Side-chain changes in a nanobody designed against a fungal hemerythrin-like protein

The target was a hemerythrin-like domain-containing protein from Agaricomycetes: MSTLTDKIKEDHQEMYEYYDNYAKAKGNVDEQARWSRQLTWEVARHAVGEEIVVYPLMEKYMGDLGLKLANEDREQHQDVKQWLYELESIKPGTAEHEMQLKKIMDHLHDHNDSEEVNDLPRLEPHLGTQGSKDAAASFSRTKKFVPTRAHPSAPNKPPYETLAGFLALPVDRLKDLFSAFPTEEMKAKATSS

The starting binder was a nanobody (VHH): QVQLQESGGGLVQAGDSLRLSCAASGRNFTILIAGWFRQAPGKEREFVAASFWLTFYADSVKGRFTISRNNAKNTVYLQMNSLKPEDTAVYYCVALVVLYSDNPFDIDFATYWGQGTQVTVSS

Structure prediction before any mutation:
């Protein structure tokens, strides 16, 4: 079982890989759009996992320093959230889209590095080996939005799928009508370089 | 446990606005994702809007409907502007919540649905 720090670092590397794939796709509007969507979704899921699992642990175990760091991290997340929202109105394949995504990624690099250098090394000793593995599992579940139960009071007994499951899969159900994520062929081409 | 209660539905004229509210109550929870679905007579339930870290809208309501949240009140809102007869439906609030326990590593997730509120838009 991976530690919390291992899981966070893996996610950060995935973001950088998606951005690299976006940059490599210059000249191909469809591929850039798909990699941008994949990156946006990964950033959103990762940020939520941190806000739900990681930052509360920092506050609980690291006193005033933990609260200060967690709040700084939350503010940095709000900047990214605003810029990603603005990105949705910018056409992929334009210089404006590339500039906005680069701004987002430069900010994320600084944010992610600070977490890996400052936040997580200070948090891990408080968690201990098993605590870190438990936190990593909670982080992974939060990112995957895996529900453990449905509420029985639903009036028409609709499918007891979670809203998160619906949102995580709308692209697959609606891909003929809406933008899609990178294809398996695109992913294979990106990893062969 | 968590319970969701919708309010704000009613009968309005085409072009009018309505604001739906969904209040979540319970202990030791936070709303991770909240959203709205609707079901017109004889139709399947369909997605309307969701509030996650980002917001999402069905194409049929984009630009007319706005989802928002007040996390301090555990309340989710759907502002519905420029209503059309096609918007007539029972609107259901849904939330994926994080459930906390005394053990900070024992986090669980659960989905709850509200009972629905009727919105009727006359031509």
């Amino acid at each position: 079982m991976s530690t919390l720090t291992d899981k966070i670092k893996e996610d950060h590397q995935e973001m950088y890989e998606y951005y690299d794939n976006y940059a490599k796709a210059k000249g191909n509007v469809d591929e850039q759009a798909r990699w941008s969507r994949q990156l946006t979704w990964e950033v959103a899921r990762h940020a939520v996992g941190e806000e739900i699992v990681v930052y509360p642990l920092m506050e609980k175990y690291m006193g005033d320093l933990g609260l200060k760091l967690a709040n700084e991290d939350r503010e940095q997340h709000q900047d990214v959230k605003q810029w990603l929202y603005e990105l949705e109105s910018i056409k992929p394949g334009t210089a404006e889209h590339e500039m906005q995504l680069k701004k987002i990624m430069d900010h994320l690099h600084d944010h992610n590095d600070s977490e890996e250098v400052n936040d997580l090394p200070r948090l891990e000793p408080h968690l201990g080996t098993q605590g870190s593995k438990d936190a990593a599992a909670s982080f992974s579940r939060t990112k995957k939005f895996v529900p453990t139960r449905a509420h029985p009071s639903a009036p028409n007994k609709p499918p007891y799928e979670t809203l998160a499951g619906f949102l995580a899969l709308p692209v697959d159900r609606l891909k003929d009508l809406f933008s899609a994520f990178p294809t398996e062929e695109m992913k294979a081409k990106a990893t062969s370089s | 446990q968590v319970q969701l209660q919708e309010s704000g539905g009613g009968l309005v004229q085409a072009g009018d606005s309505l604001r739906l509210s969904c209040a979540a109550s319970g202990r030791n929870f936070t709303i991770l994702i909240a959203g709205w679905f609707r079901q017109a007579p004889g139709k399947e339930r369909e997605f309307v809007a969701a509030s996650f870290w980002l917001t999402f809208y069905a194409d049929s309501v984009k630009g007319r409907f706005t989802i928002s949240r007040n996390n301090a009140k555990n309340t989710v809102y759907l502002q519905m502007n420029s209503l059309k007869p096609e918007d007539t439906a029972v609107y259901y609030c849904v939330a994926l919540v994080v459930l906390y326990s005394d053990n900070p590593f024992d986090i669980d997730f659960a989905t709850y649905w509200g009972q629905g509120t009727q919105v009727t838009v006359s031509s």

The site comprised several target helices and a loop region containing Phe145 and Thr148. The binder's CDR1 and CDR2 initially covered target Trp41, Val48 and Phe145, while CDR3 reached Lys60, Ser138 and Arg141. Numbering was sequential along each chain rather than by an antibody scheme. All structures, and all gains, losses and ties in binding, were computed rather than measured. Each candidate was built on, and compared with, the best design so far, called the baseline.

Next to the starting baseline, the Y100G+P104T candidate was predicted to bind about equally well. In CDR3, Gly100 gave up the tyrosine's faint contact with target Ile52. Thr104 exchanged the proline's contact with target Lys60 for Val53, Leu57 and a backbone hydrogen bond to Ser138. The pose shifted, gains and losses may have cancelled, and the baseline stood.

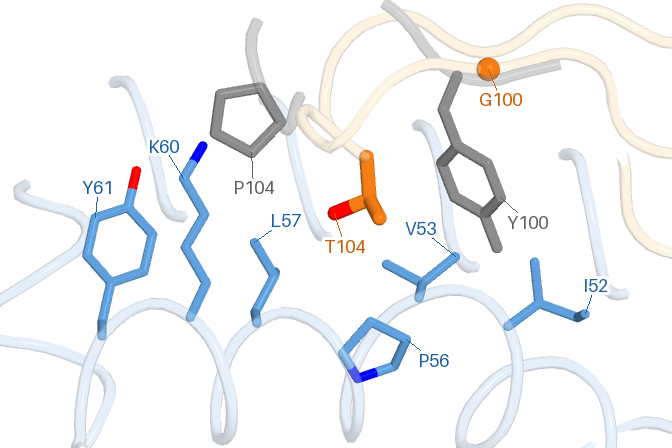
P104T and Y100G near target Ile52, Val53, Leu57 and Lys60, with old side chains gray, new ones orange and target residues blue. Throughout, dashed lines are the polar contacts of just the one model drawn; the text follows the consensus of the predictions, so the two can differ.

With T55R+T111E, predicted binding went up. In CDR2, where threonine had made no steady contact, Arg55 reached target Tyr85. In CDR3, Thr111 had only grazed target His151, whereas Glu111 lay against Thr162 and Leu163 and hydrogen-bonded to the backbone of Leu163 and Ala164. A carboxylate suits exposed backbone NH groups, although either change, or the accompanying shift in pose, could have contributed. This became the baseline.

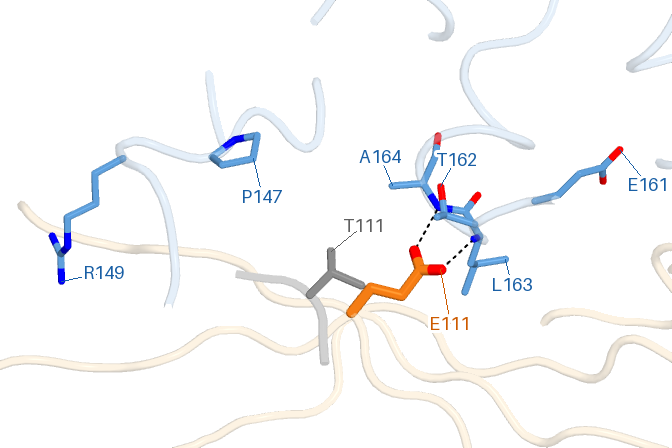
T111E beside target Thr162, Leu163 and Ala164.

Introducing L54V+V94K+Y112K gave looser predicted binding. CDR2 residue 54 moved from target Thr40 and Ala44 to Trp41, and Lys94, at the base of CDR3, met Phe166 instead of Leu163. Position 112 had no steady contact before or after. The pose shifted, and a charge among hydrophobic residues may have been costly. The changes were dropped.

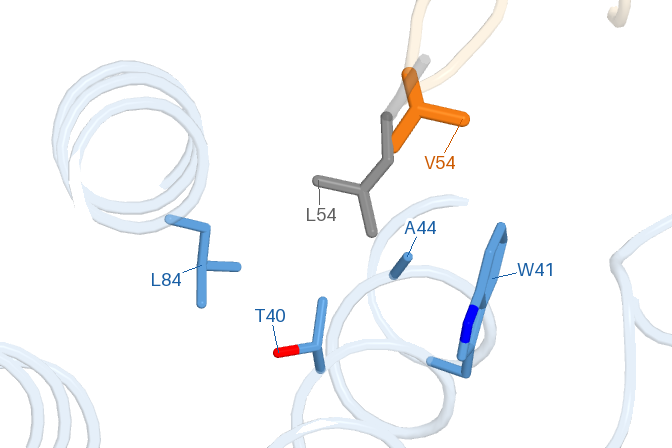
L54V near target Thr40, Trp41 and Ala44.

The changes L99F+P104N+F109Q, all in CDR3, made the modelled hold far tighter. Phe99 reached target Arg149, where leucine had lacked a steady partner, and Asn104 kept Leu57 but released Lys60. Phe109 had rested on target Thr142 and Phe145; Gln109 instead lay along Val146 and Pro147, hydrogen-bonding to the Val146 backbone and, through its own main chain, to Thr148. Polar pairing with this loop plausibly helped, though no change was isolated. All three entered the baseline.

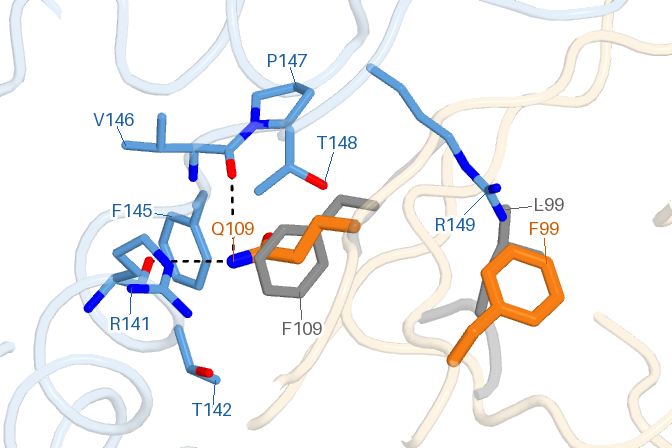
F109Q and L99F along the target stretch from Arg141 to Arg149.

Compared with that baseline, the L32M candidate was expected to bind less well. In CDR1, leucine had bridged target Val48, Thr142 and Phe145, but methionine retained only Val48. Binder Ile33 and Phe52 also lost target Phe145, suggesting that the branched leucine helped organize this hydrophobic cluster. Leucine was kept.

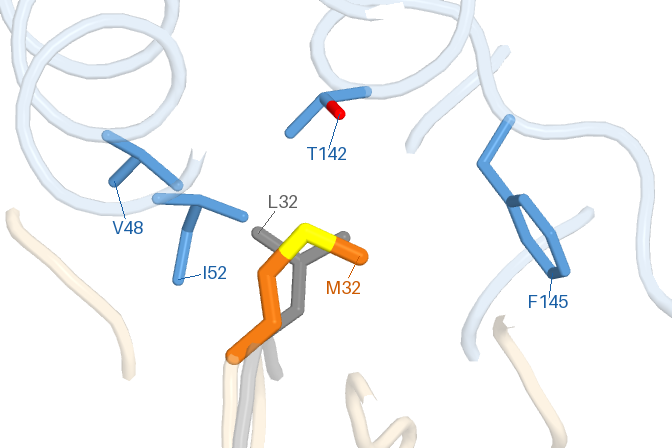
L32M among target Val48, Ile52, Thr142 and Phe145.

Under L32Y, predicted binding went down. Tyrosine kept leucine's partners and added target Ile52 and a hydrogen bond to the Thr142 backbone. Elsewhere, however, binder Arg55 lost a salt bridge to target Glu88, and binder Gln109 its bond to Val146. Like methionine, the ring apparently disturbed the surrounding fit, and it was not adopted.

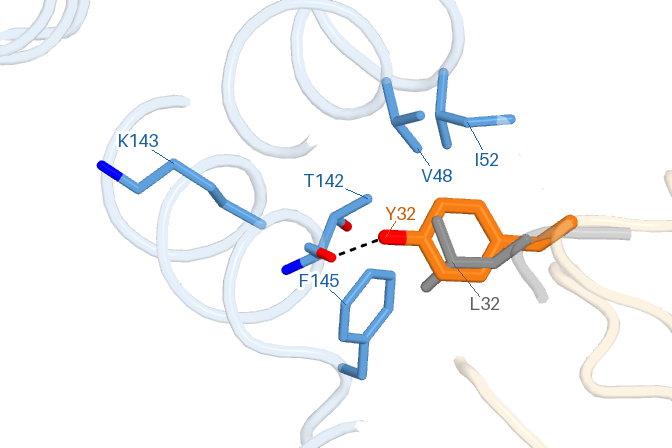
L32Y among target Val48, Ile52, Thr142 and Phe145.

Introducing I33L+Q109V produced much looser computed binding. In CDR1, Leu33 held target Leu163 but lost isoleucine's contacts with Phe145 and Leu167. Val109 touched target Phe145 and made none of glutamine's hydrogen bonds to the loop. Either loss could have mattered, and the baseline was unchanged.

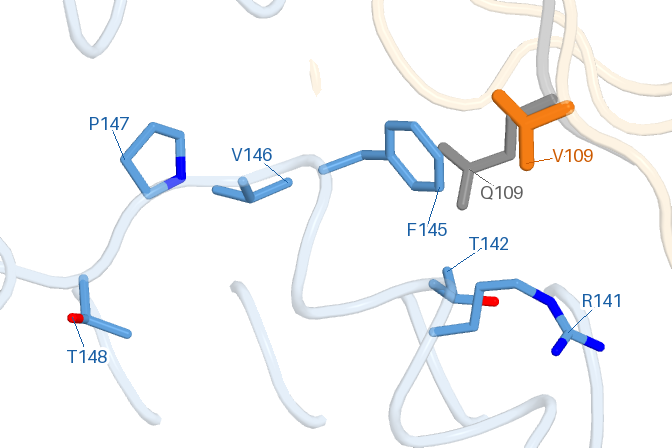
Q109V beside target Phe145, Val146, Pro147 and Thr148.

The change E111V left the predicted hold far looser. Glutamate had contacted target His151, Thr162 and Leu163 and hydrogen-bonded to the Leu163 backbone, which a valine side chain cannot do. The candidate could not be placed reliably on the target, suggesting that glutamate served as an anchor, and it was discarded.

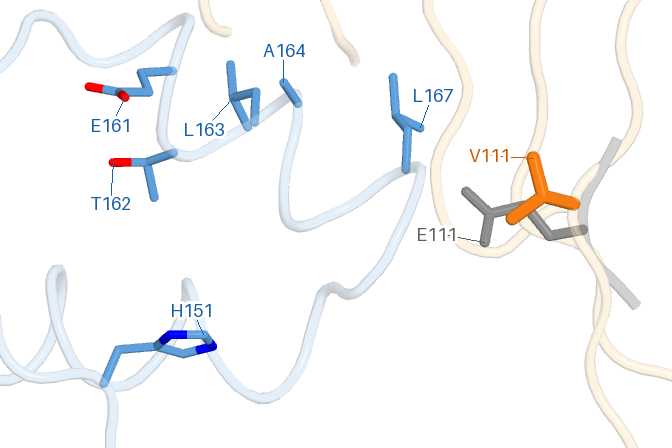
E111V with target His151, Thr162, Leu163 and Ala164.

Next to the baseline, D106G+Q109E was predicted to bind far worse. In CDR3, Gly106 brushed target Ser138, where aspartate had had no steady contact. Glu109 kept the main-chain bonds to target Thr148 and formed a salt bridge with Arg141, but left Val146 and Pro147. Unlike glutamine, glutamate cannot donate a side-chain hydrogen bond to a backbone carbonyl, and glycine may also have loosened CDR3. Neither change was kept.

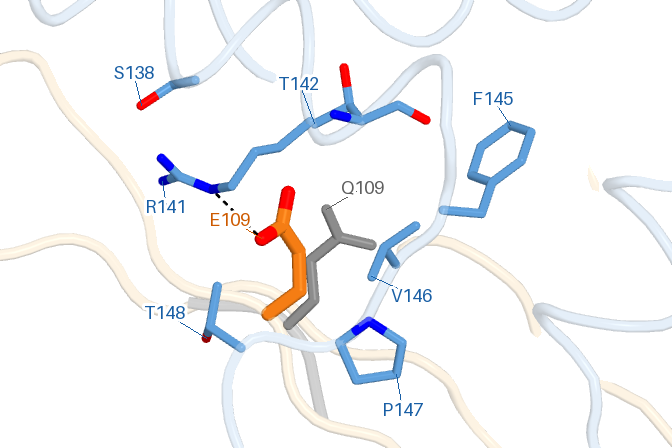
Q109E near target Arg141, Val146 and Thr148.

With F105I, computed binding rose. This CDR3 residue kept target Leu127 and its backbone bond to Ser138, while trading Leu57, Tyr61 and Gly131 for Asp134 and Ala135. Binder Asn104 gained target Lys60, although some contacts around target His151 were lost. The smaller, branched side chain may have fitted better against this helix, and the candidate became the baseline.

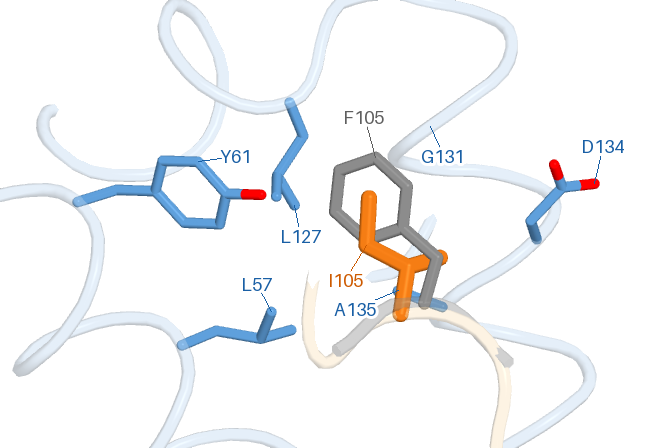
F105I among target Leu57, Tyr61, Leu127, Asp134 and Ala135.

Introducing T30R+G35K+N104A led to much looser predicted binding. In CDR1, Arg30 replaced threonine's contact with target Ile52 by a hydrogen bond to the Glu51 backbone, and Lys35 grazed Leu167 as glycine had grazed Leu163. Ala104 kept only a faint version of asparagine's contact with target Lys60. The pose shifted and binder Leu32 and Ile33 lost hydrophobic partners, perhaps because lysine crowded them. The baseline stood.

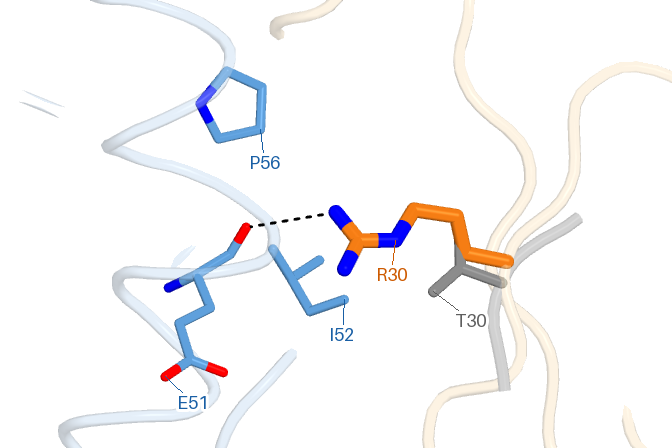
T30R near target Glu51, Ile52 and Pro56.

The CDR3 change L96Y loosened the modelled hold. Tyrosine retained leucine's contacts with target Phe145 and Ala164, adding Pro147 and hydrogen bonds to the backbone of Phe145 and Val146. Binder Gln109 lost Pro147, however, and binder Trp53 lost packing against target Glu51. The ring may have competed with glutamine for space, and leucine was retained.

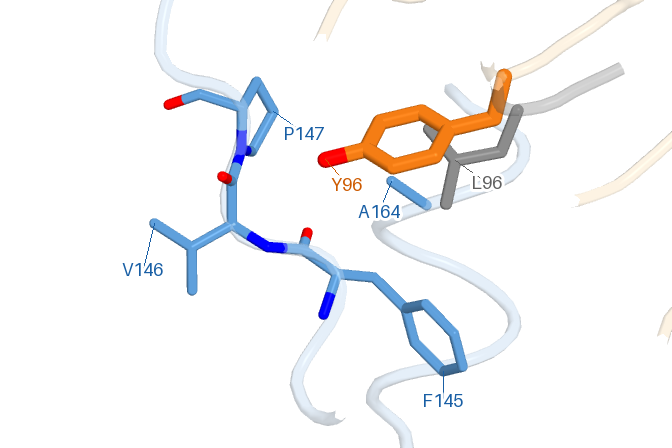
L96Y beside target Phe145, Val146, Pro147 and Ala164.

Against the baseline, the I33T+L96F+E111L candidate was expected to bind far worse. Thr33 kept target Phe145 but exchanged Leu163 and Leu167 for Phe166. Phe96 and Leu111 lost all steady contact, including glutamate's backbone bonds to the target, and the pose shifted. This agreed with the earlier results at binder positions 96 and 111 without separating the causes. None was carried forward.

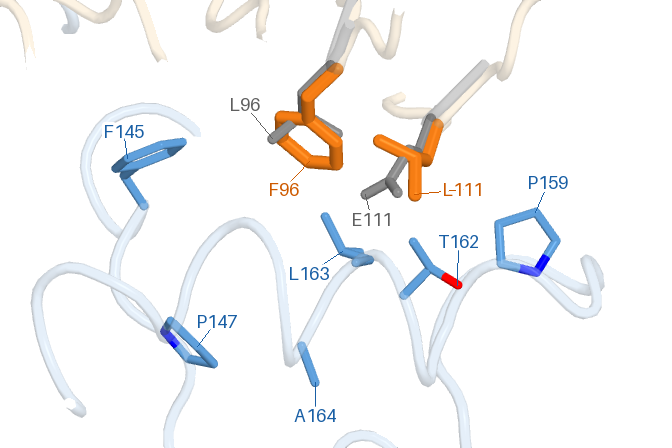
E111L and L96F near target Phe145, Thr162, Leu163 and Ala164.

With F52I+R55F+D102Y, predicted binding fell sharply. In CDR2, Phe52 had spanned target Trp41, Ala44, Arg45, Val48 and Phe145, and Arg55 had paired with Glu88. In CDR3, the Asp102 backbone had bonded to target Lys60. No dependable arrangement emerged for the candidate, so new contacts could not be assigned, and it was set aside.

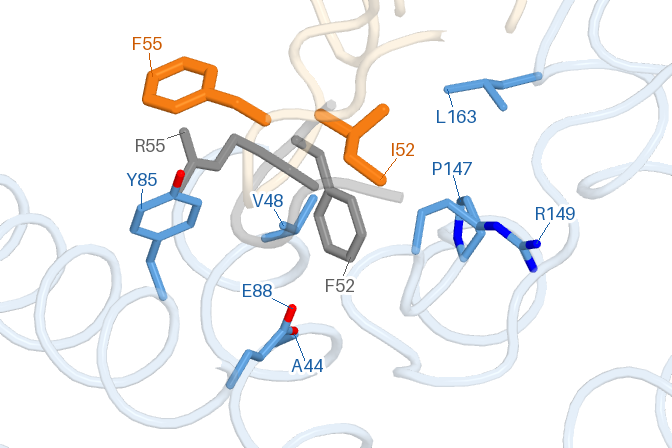
F52I and R55F with target Ala44, Val48, Tyr85 and Glu88.

Introducing F52I+Q109F gave weaker computed binding. Of the former ring's target partners, Ile52 kept only Phe145. Phe109 lay against target Arg141, Thr142, Val146 and Pro147 but lacked glutamine's hydrogen bonds. Reduced hydrophobic coverage and lost polar pairing were both plausible causes, and the baseline remained.

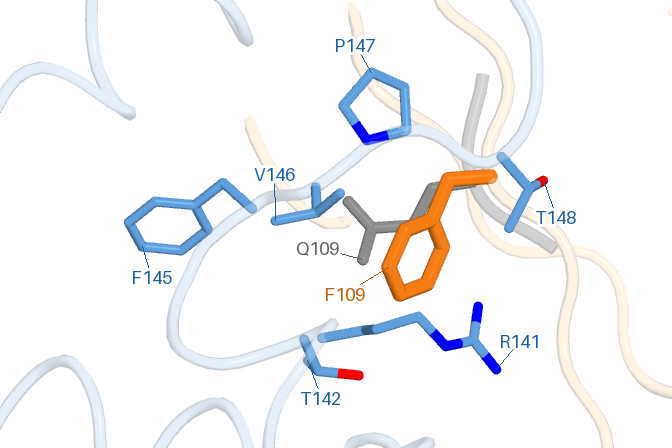
Q109F against target Arg141, Thr142, Val146 and Pro147.

The changes W53F+I105F+Q109F made the predicted hold much looser. In CDR2, Phe53 stayed in tryptophan's helical pocket but lost target Leu84 and, lacking an indole NH, the hydrogen bond to Glu51. Phe105 returned to target Leu57 and Tyr61, leaving Asp134 and Ala135, and Phe109 again lacked the loop hydrogen bonds. Each may have contributed, and none was kept.

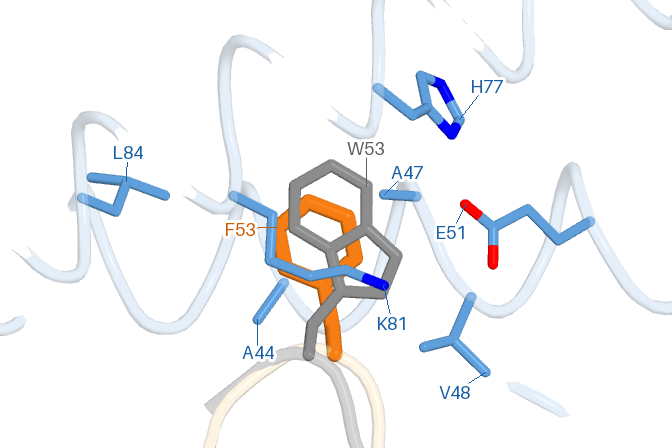
W53F among target Ala44, Val48, Glu51, His77 and Leu84.

Next to the baseline, the N103Y candidate was predicted to bind far worse. The backbone of this CDR3 asparagine had hydrogen-bonded to target Tyr61, whereas tyrosine merely skimmed Lys60. The pose shifted, and binder Leu32, Ile33 and Phe47 lost contacts. Asparagine may have supported the loop's shape, and it was retained.

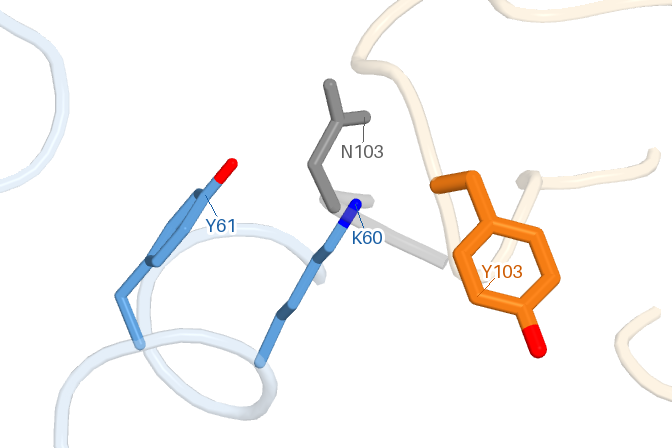
N103Y beside target Lys60 and Tyr61.

The best design carried T55R+L99F+P104N+F105I+F109Q+T111E. It had a confidently modelled interface and was predicted to bind far better than the start: QVQLQESGGGLVQAGDSLRLSCAASGRNFTILIAGWFRQAPGKEREFVAASFWLRFYADSVKGRFTISRNNAKNTVYLQMNSLKPEDTAVYYCVALVVFYSDNNIDIDQAEYWGQGTQVTVSS

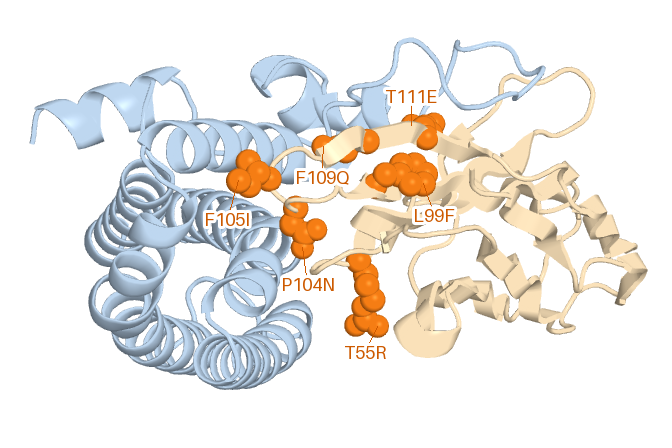
The final complex, with the target pale blue, the binder pale orange and side chains differing from the start as orange spheres.

Overall, the predictions favored a hydrophobic center flanked by polar anchors. Around target Val48, Phe145 and Leu163, they favored branched aliphatic residues at binder positions 32, 33 and 96, with aromatic Phe52 and Trp53 against the helices and Trp53 bonded to target Glu51. At the edges, they favored binder Glu111 against the target backbone at Leu163 and Ala164, neutral Gln109 along target Val146 to Thr148, and Arg55 near target Glu88. In CDR3, they also favored Asn103 beside target Tyr61 and compact Ile105 near target Ala135. Single changes supported the preferences at binder positions 32, 96, 103, 105 and 111, while the rest depended on combined changes and contacts. The predictions disfavored hydrophobic replacements for the polar anchors, methionine at binder position 32, and tyrosine at 32, 96 or 103, even where the ring added contacts of its own.